# Antibody Fv mutations against a cysteine methyltransferase

The target was a cysteine methyltransferase from Candidatus Jorgensenbacteria, possibly a single domain of it. The site combined helical surfaces with neighbouring loops, mixing hydrophobic side chains with many basic ones.

Target sequence: MKKKLSFKEKVWTAAKFIPPGKVSTYKEISRIINQPQAFRAVGQALNKNKNLYPPKFSGKILAGEKIPCHRVIRSSGFIGGYVKGQREKIRILKKEGVQIKNCRIDLKRFCFIFGSKNIRRFGKLK

Starting Fv: VH: QVQLKESGPGLVAPSQSLSITCTVSGLSLTDYVINWVRQPPGKGLEWLGMILIFELEMYNSTLKSRLSISKDNSKSQIFLKMNSLQTIDDARYYCVRGRPTMYSLDYWGQGTLVTVSA VL: QAVVTQESALTTSPGETVTLTCRSSTGIVKNRKFPNWVQEKPDHLFTGLIGAFNKRIPGVPARFSGSLIGDKAALTITGAQTEDEAIYFCALTDDNVFVFGGGTKLTVL

Modelled complex:
């Protein structure tokens, strides 16, 4: 049995699914890792990741992969923090094609949808 | 060595449900994304859906109401269920490994043929 | 949902360089659409070639390369070989799900 993922590893794994040109929120990340009350801790795990690379993250395939911490923002649409500062976060997001006005992003246009959890087991199979 | 093997019913009556099992060896289901793809005879590929880490599910929007994907990490199995089959659902069904950092479709099973006939 | 378009057929000769393209109806193909290239050979043998537009999947011969050219994703086979005769599918993401192109039949004569 392989090692169980730590909280930070779960957060980083979820963040890797966010493509360039899209964003997600700390609250959404906390929901998909099954810790919906932990969105502040999600923010800390992402905003304080100085290396932007998990040095011992799971298998060798994921080693050296950059974590797109800049693609996770507040549920209000506000940019939030970033290890290299908010100005750098805005710069990278704009380069990826995300529109930012007054440090806010329109989540209706730019939010990445992670899909649903197991809801179909209760409703769709005859 | 990574292996994916689909096991399905072969023949399904119209309006019945399809269940296919993908048995995986040589990888951990917690590290990879498993996709379902089908190919109707003589036609191209159609992506059906995927199950992500943390049991997140995504589906082809045109088929979403008829599909369910699930997994059992302890058995290294992924399951595809599809309701209300018709002859347009005739196809070879594949499970396909993807890597989260590449969104890749890198390792394919051999596929299992499903025929819908009365 | 986007329509992904590929050439229906291309012919090349052993040793030649050939480029297959992949276009989206919803705009320019950039790395954020995560272009994938998949090869189908006889007896339903599918092999992933390229993920994330230019990342060769381990074990894939070096003659296969992926790129972005203009507004399209591209698969280039440098020095085509007779065993490269196959159908090549492109897959792009659209709203976070995969959409396949119709496939390109490559003939190597």
């Amino acid at each position: 049995m392989k090692k169980k993922l730590s909280f930070k590893e779960k957060v980083w794994t979820a963040a890797k699914f966010i493509p360039p040109g899209k964003v997600s929120t700390y609250k959404e990340i906390s929901r998909i890792i099954n810790q919906p009350q932990a969105f502040r801790a999600v923010g800390q795990a992402l905003n304080k990741n100085k290396n932007l690379y998990p040095p011992k993250f799971s298998g060798k395939i994921l080693a050296g992969e950059k974590i797109p911490c800049h693609r996770v923002i507040r549920s209000s649409g506000f940019i939030g923090g970033y290890v290299k500062g908010q100005r750098e976060k805005i710069r990278i997001l704009k380069k990826e094609g995300v529109q930012i006005k007054n440090c806010r992003i329109d989540l209706k246009r730019f939010c990445f949808i992670f899909g649903s959890k197991n809801i179909r087991r209760f409703g769709k199979l005859k | 060595q990574v292996q994916l093997k689909e096991s399905g019913p072969g023949l399904v009556a119209p309006s019945q449900s399809l269940s296919i099992t993908c048995t995986v060896s040589g990888l951990s289901l917690t590290d990879y994304v498993i996709n379902w793809v089908r190919q109707p005879p003589g036609k191209g590929l159609e992506w059906l859906g995927m199950i992500l880490i943390f049991e997140l599910e995504m589906y082809n929007s045109t088929l979403k109401s008829r599909l369910s994907i699930s997994k059992d990490n302890s058995k290294s199995q992924i399951f595809l269920k599809m309701n209300s089959l018709q002859t347009i659902d005739d196809a070879r069904y594949y499970c396909v490994r993807g890597r989260p950092t590449m969104y890749s479709l890198d390792y394919w099973g051999q596929g299992t043929l499903v025929t819908v006939s009365a | 949902q986007a329509v992904v378009t590929q050439e229906s057929a291309l012919t090349t000769s052993p040793g030649e360089t050939v480029t297959l393209t992949c276009r989206s109806s919803t705009g320019i193909v950039k790395n954020r659409k995560f272009p994938n290239w998949v090869q189908e050979k006889p007896d339903h043998l599918f092999t992933g070639l390229i993920g994330a537009f230019n990342k060769r999947i381990p074990g894939v011969p070096a003659r296969f390369s992926g790129s972005l050219i203009g507004d399209k994703a591209a698969l280039t086979i440098t020095g085509a070989q007779t065993e490269d005769e196959a159908i090549y599918f492109c897959a792009l993401t659209d709203d976070n799900v995969f959409v396949f192109g119709g496939g390109t039949k490559l003939t190597v004569l």

All structures and binding effects here were computed, and none was measured. Binder residues are marked HC (heavy chain) or LC (light chain), unmarked residues are the target's, and numbering is sequential along each chain. Each variant was built on the template, the best design so far, and compared with it.

## HC F54Y and P100E

Adding HC F54Y and P100E was predicted to weaken binding. HC F54 in CDR-H2 had packed on K10 and I33, and HC P100 in CDR-H3 on F17. The variant could not be docked reliably, so neither mutation could be singled out.

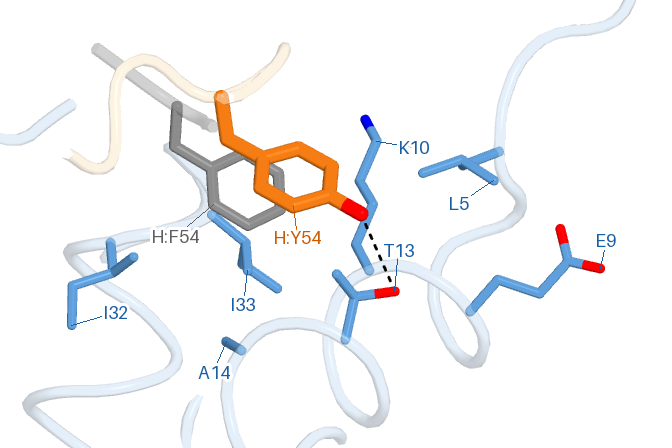
HC F54Y near K10 and I33, with the old side chain gray, the new one orange and target residues blue. In every panel, a dashed line is a polar contact in that particular model; the text follows the consensus of the predictions, so the two can differ.

## HC L56F and T101S

In the HC L56F and T101S variant, the modelled interaction was strengthened. The pose shifted, and HC F56 in CDR-H2 kept the leucine's contacts with I32, F114 and K117 while adding G115 and S116. In CDR-H3, HC S101 traded packing on K16 for a hydrogen bond to E65. Either could have helped, and the pair became the template.

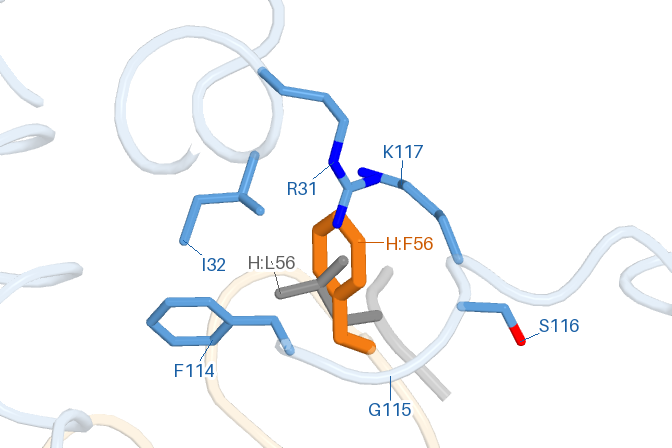
HC L56F beside I32, F114, G115, S116 and K117.

## HC P100A

Against the template, HC P100A likely lost on binding. The proline had rested on F17, and the alanine variant had no dependable pose. Proline's ring may have both supplied nonpolar surface and held CDR-H3 in shape.

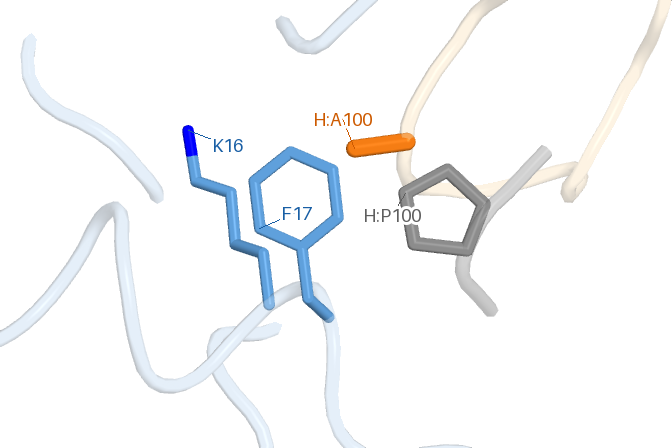
HC P100A beside K16 and F17.

## HC E57K

Computationally, the binder carrying HC E57K bound more favorably than the template. This CDR-H2 position kept its backbone hydrogen bond with S116 and exchanged contacts with N118 for a hydrogen bond to the K117 backbone. HC I53 also gained F114. Better fit against the loop seemed a likelier cause than charge, given the basic surroundings. The mutation was carried forward.

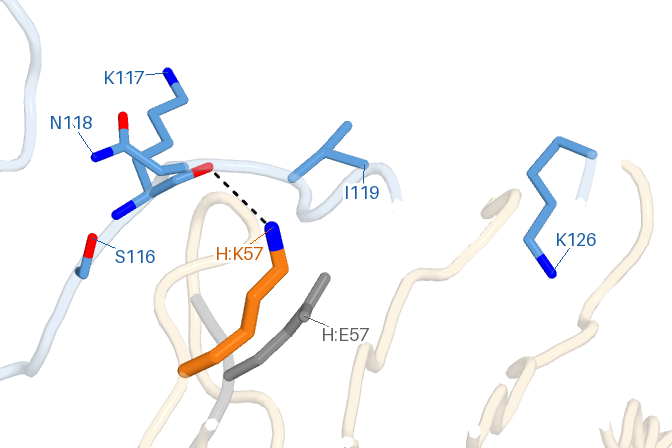
HC E57K alongside S116, K117 and N118.

## HC L52I and I53M

Introducing HC L52I and I53M was expected to make binding much weaker. In CDR-H2, HC I52 moved from F112 to F17 and F114, while HC M53 kept T13 but left F17 and F114 for L5. HC M58 lost F114 and HC Y103 lost F112. Together, the mutations apparently disturbed packing on these phenylalanines, despite gains elsewhere in the loop.

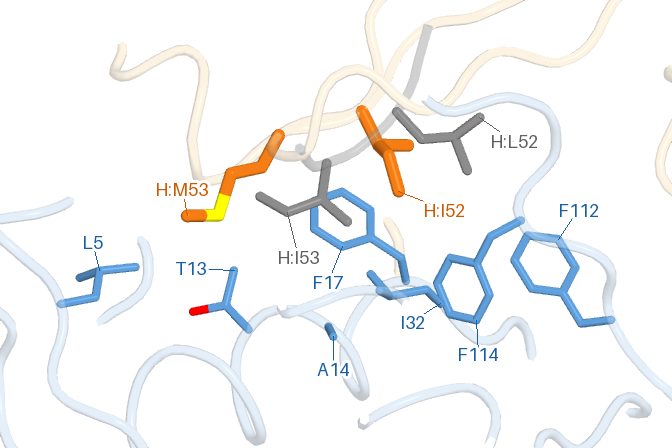
HC L52I and I53M among L5, T13, F17, F112 and F114.

## HC D31W and F56Y

With HC D31W and F56Y, the predicted interaction was weakened. In CDR-H1, the tryptophan extended the aspartate's contact with I61 to L5, T13, S58 and L62. However, HC Y56 lost the phenylalanine's packing on R31 and F114, and HC I53 also lost F114. The wider coverage brought no net benefit, though the individual effects were unresolved.

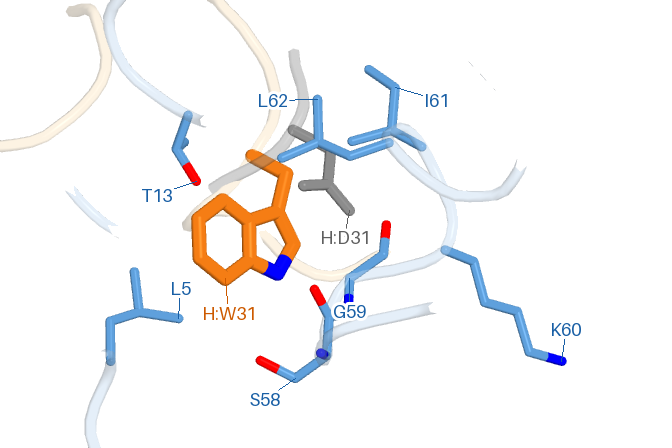
HC D31W near L5, T13, S58, I61 and L62.

## HC I53L and M102E

HC I53L with M102E likely lost heavily to the template on binding. HC L53 retained T13 and F17 but no longer reached F114. HC position 102 in CDR-H3 had no stable target contact before or after. Altered branching or the new charge could have been responsible.

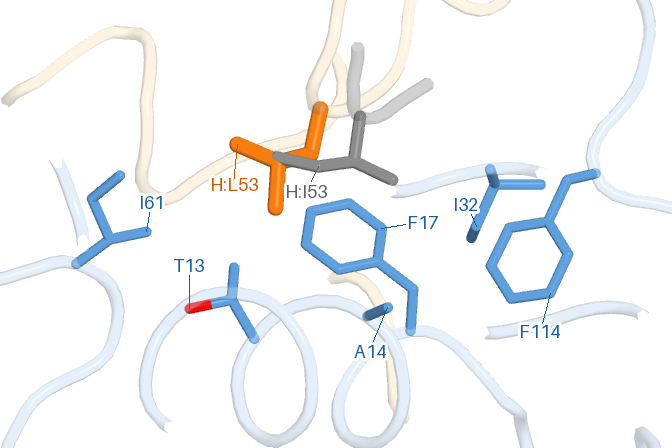
HC I53L near T13, F17 and F114.

## HC F56L

In the calculations, the binder carrying HC F56L bound far less favorably than the template. The restored leucine still touched I32, F114, S116 and K117 but lost R31, while HC I53 lost F114 and HC M58 lost F112. This isolated reversal suggested that the flat aromatic ring supported neighbouring packing as well as its own.

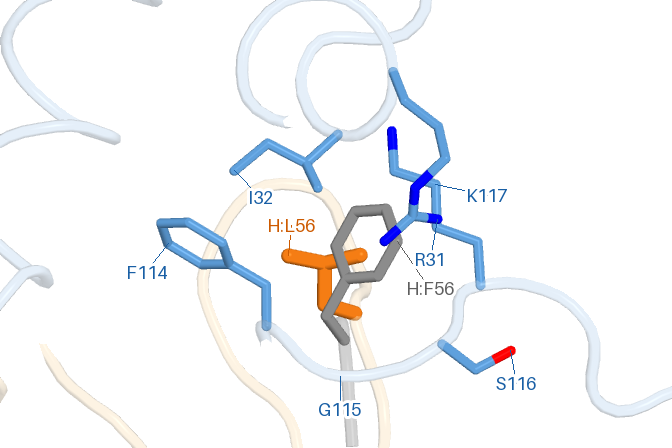
HC F56L beside R31, I32, F114, S116 and K117.

## HC F56N

Adding HC F56N was predicted to loosen binding. Of the ring's packing partners, asparagine kept only I32, and it hydrogen-bonded to the F114 backbone. The pose shifted, pulling HC I53 off T13 and F114 while HC F54 gained contacts. These gains may explain why the penalty was smaller than with leucine.

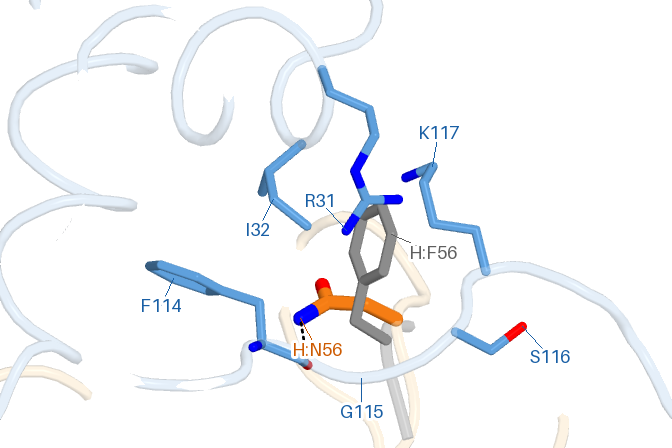
HC F56N near I32 and F114.

## HC F54W

In the HC F54W variant, the computed interaction was greatly weakened. Tryptophan kept K10 and I33 and added A14, but HC I53 lost F114, HC F56 lost K117 and HC Y103 lost F112. The larger ring probably kept its neighbours from seating properly.

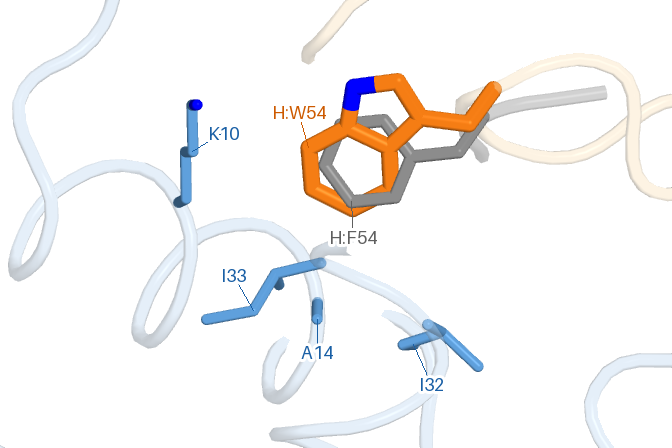
HC F54W beside K10, A14 and I33.

## HC M58S

Against the template, HC M58S likely lost by a wide margin on binding. The CDR-H2 methionine had packed on F112 and F114, whereas serine made no lasting contact, and HC I53 lost F114 too. A hydrogen bond from LC N96 to the I113 backbone apparently could not replace that hydrophobic packing.

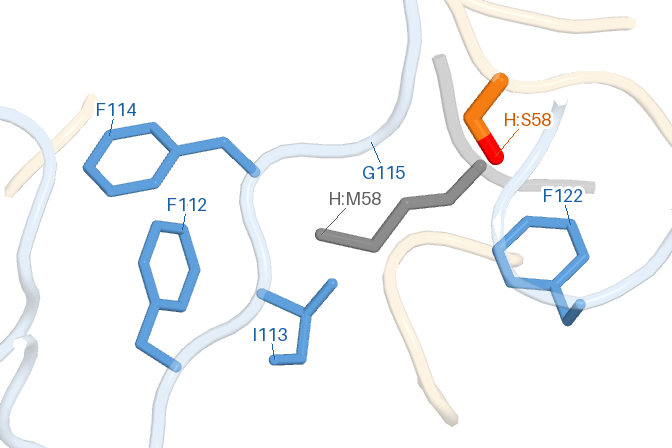
HC M58S near F112 and F114.

## LC N31I

Computationally, the binder carrying LC N31I bound comparably to the template. The CDR-L1 asparagine had hydrogen-bonded to the E96 backbone, whereas isoleucine only grazed E96 and G97. That bond seemed to contribute little, and the template was retained.

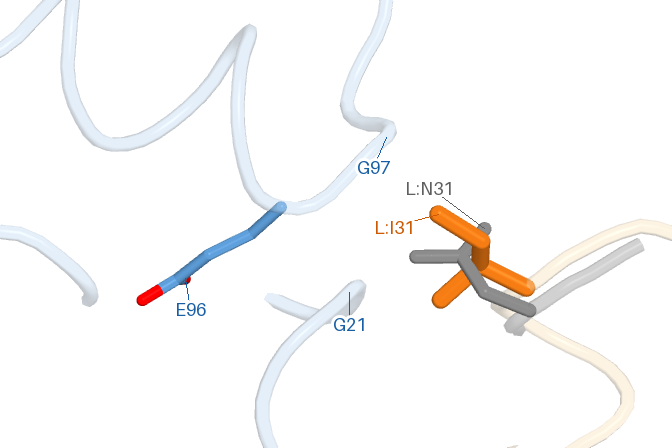
LC N31I near E96 and G97.

## HC Y59D

Introducing HC Y59D was expected to weaken binding. The CDR-H2 tyrosine had packed on R120, which the short aspartate hardly reached despite its opposite charge. HC Y103 lost F112, although HC D31 gained a salt bridge with K16. Arginine here seemed better served by a ring to lie against.

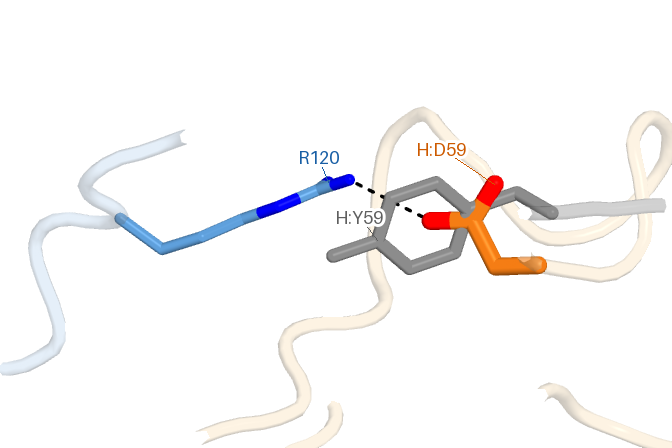
HC Y59D beside R120.

## HC I53V

With HC I53V, the modelled interaction was strengthened. Valine preserved the isoleucine's contacts with T13, F17 and F114, and HC F54 gained T13. Removing a carbon while keeping the beta branch may have let the loop settle closer. This variant became the template.

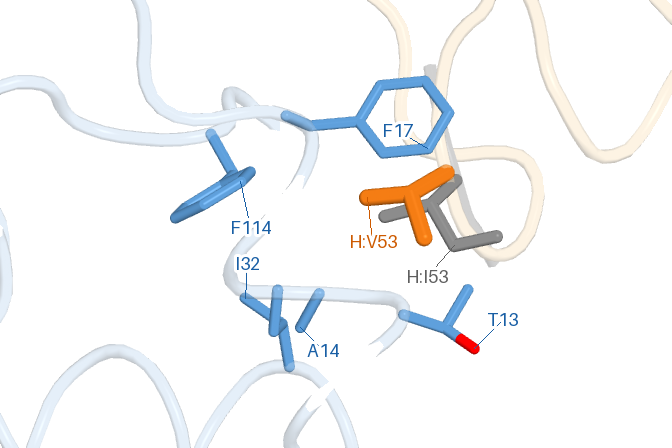
HC I53V among T13, F17 and F114.

## HC F54Y and Y103S

HC F54Y with Y103S likely fell far behind the template on binding. HC F54 had packed on K10, T13 and I33, and HC Y103 in CDR-H3 on P19 and F112. No reliable pose emerged. Either the added hydroxyl or the removed ring could have mattered, as neither was tried alone.

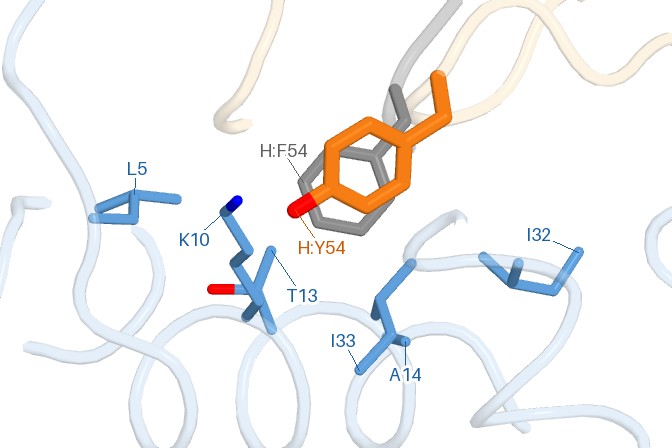
HC F54Y near K10, T13 and I33.

## LC N31Y and R32K

In the calculations, the binder carrying LC N31Y and R32K bound less favorably than the template. In CDR-L1, LC Y31 replaced the hydrogen bond to the E96 backbone with one to the G97 backbone and packed on both residues. LC K32 lost the arginine's packing on F110 but stayed near the like-charged R109. That loss, along with HC Y32 leaving L62, may have outweighed the gains.

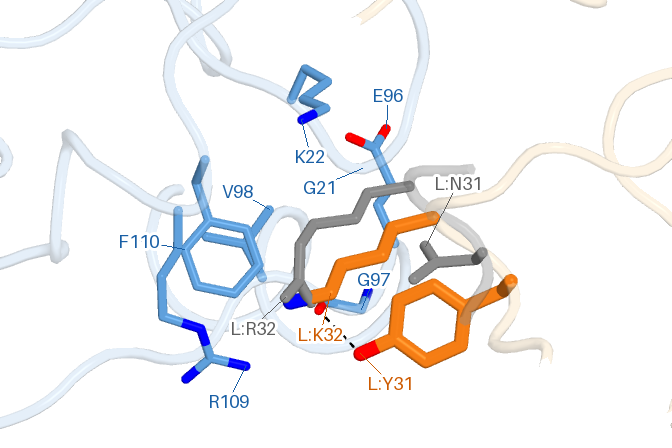
LC N31Y and R32K near E96, G97, R109 and F110.

## Resulting design

The best design carried HC I53V, L56F, E57K and T101S. It was predicted to bind far better than the starting Fv, with a confidently modelled interface. HC S101 no longer showed its hydrogen bond to E65, so its contribution remained uncertain.

Final Fv: VH: QVQLKESGPGLVAPSQSLSITCTVSGLSLTDYVINWVRQPPGKGLEWLGMILVFEFKMYNSTLKSRLSISKDNSKSQIFLKMNSLQTIDDARYYCVRGRPSMYSLDYWGQGTLVTVSA VL: QAVVTQESALTTSPGETVTLTCRSSTGIVKNRKFPNWVQEKPDHLFTGLIGAFNKRIPGVPARFSGSLIGDKAALTITGAQTEDEAIYFCALTDDNVFVFGGGTKLTVL

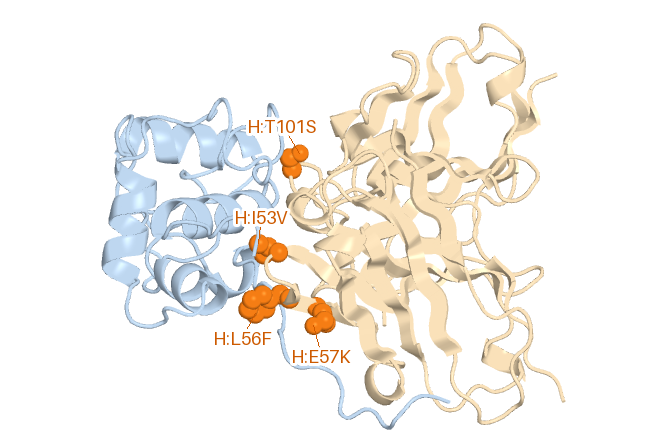
The final complex, with the target pale blue, the binder pale orange and side chains that differ from the start as orange spheres.

## What the predictions favored

The predictions favored closely fitted hydrophobic packing from CDR-H2, especially on F17, F112 and F114. That meant a small beta-branched valine at HC 53, phenylalanines at HC 54 and 56, and a long nonpolar methionine at HC 58. Lysine at HC 57 suited the S116 and K117 backbone, tyrosine at HC 59 suited R120, and proline at HC 100 suited F17. HC L52 and Y103 also covered the phenylalanines, but were mutated only in pairs. LC 31 tolerated isoleucine.

The predictions argued against extra bulk at HC 54, leucine or asparagine at HC 56, and short polar side chains at HC 58 or 59. New contacts or complementary charge generally did not pay when packing on F112 or F114 was lost.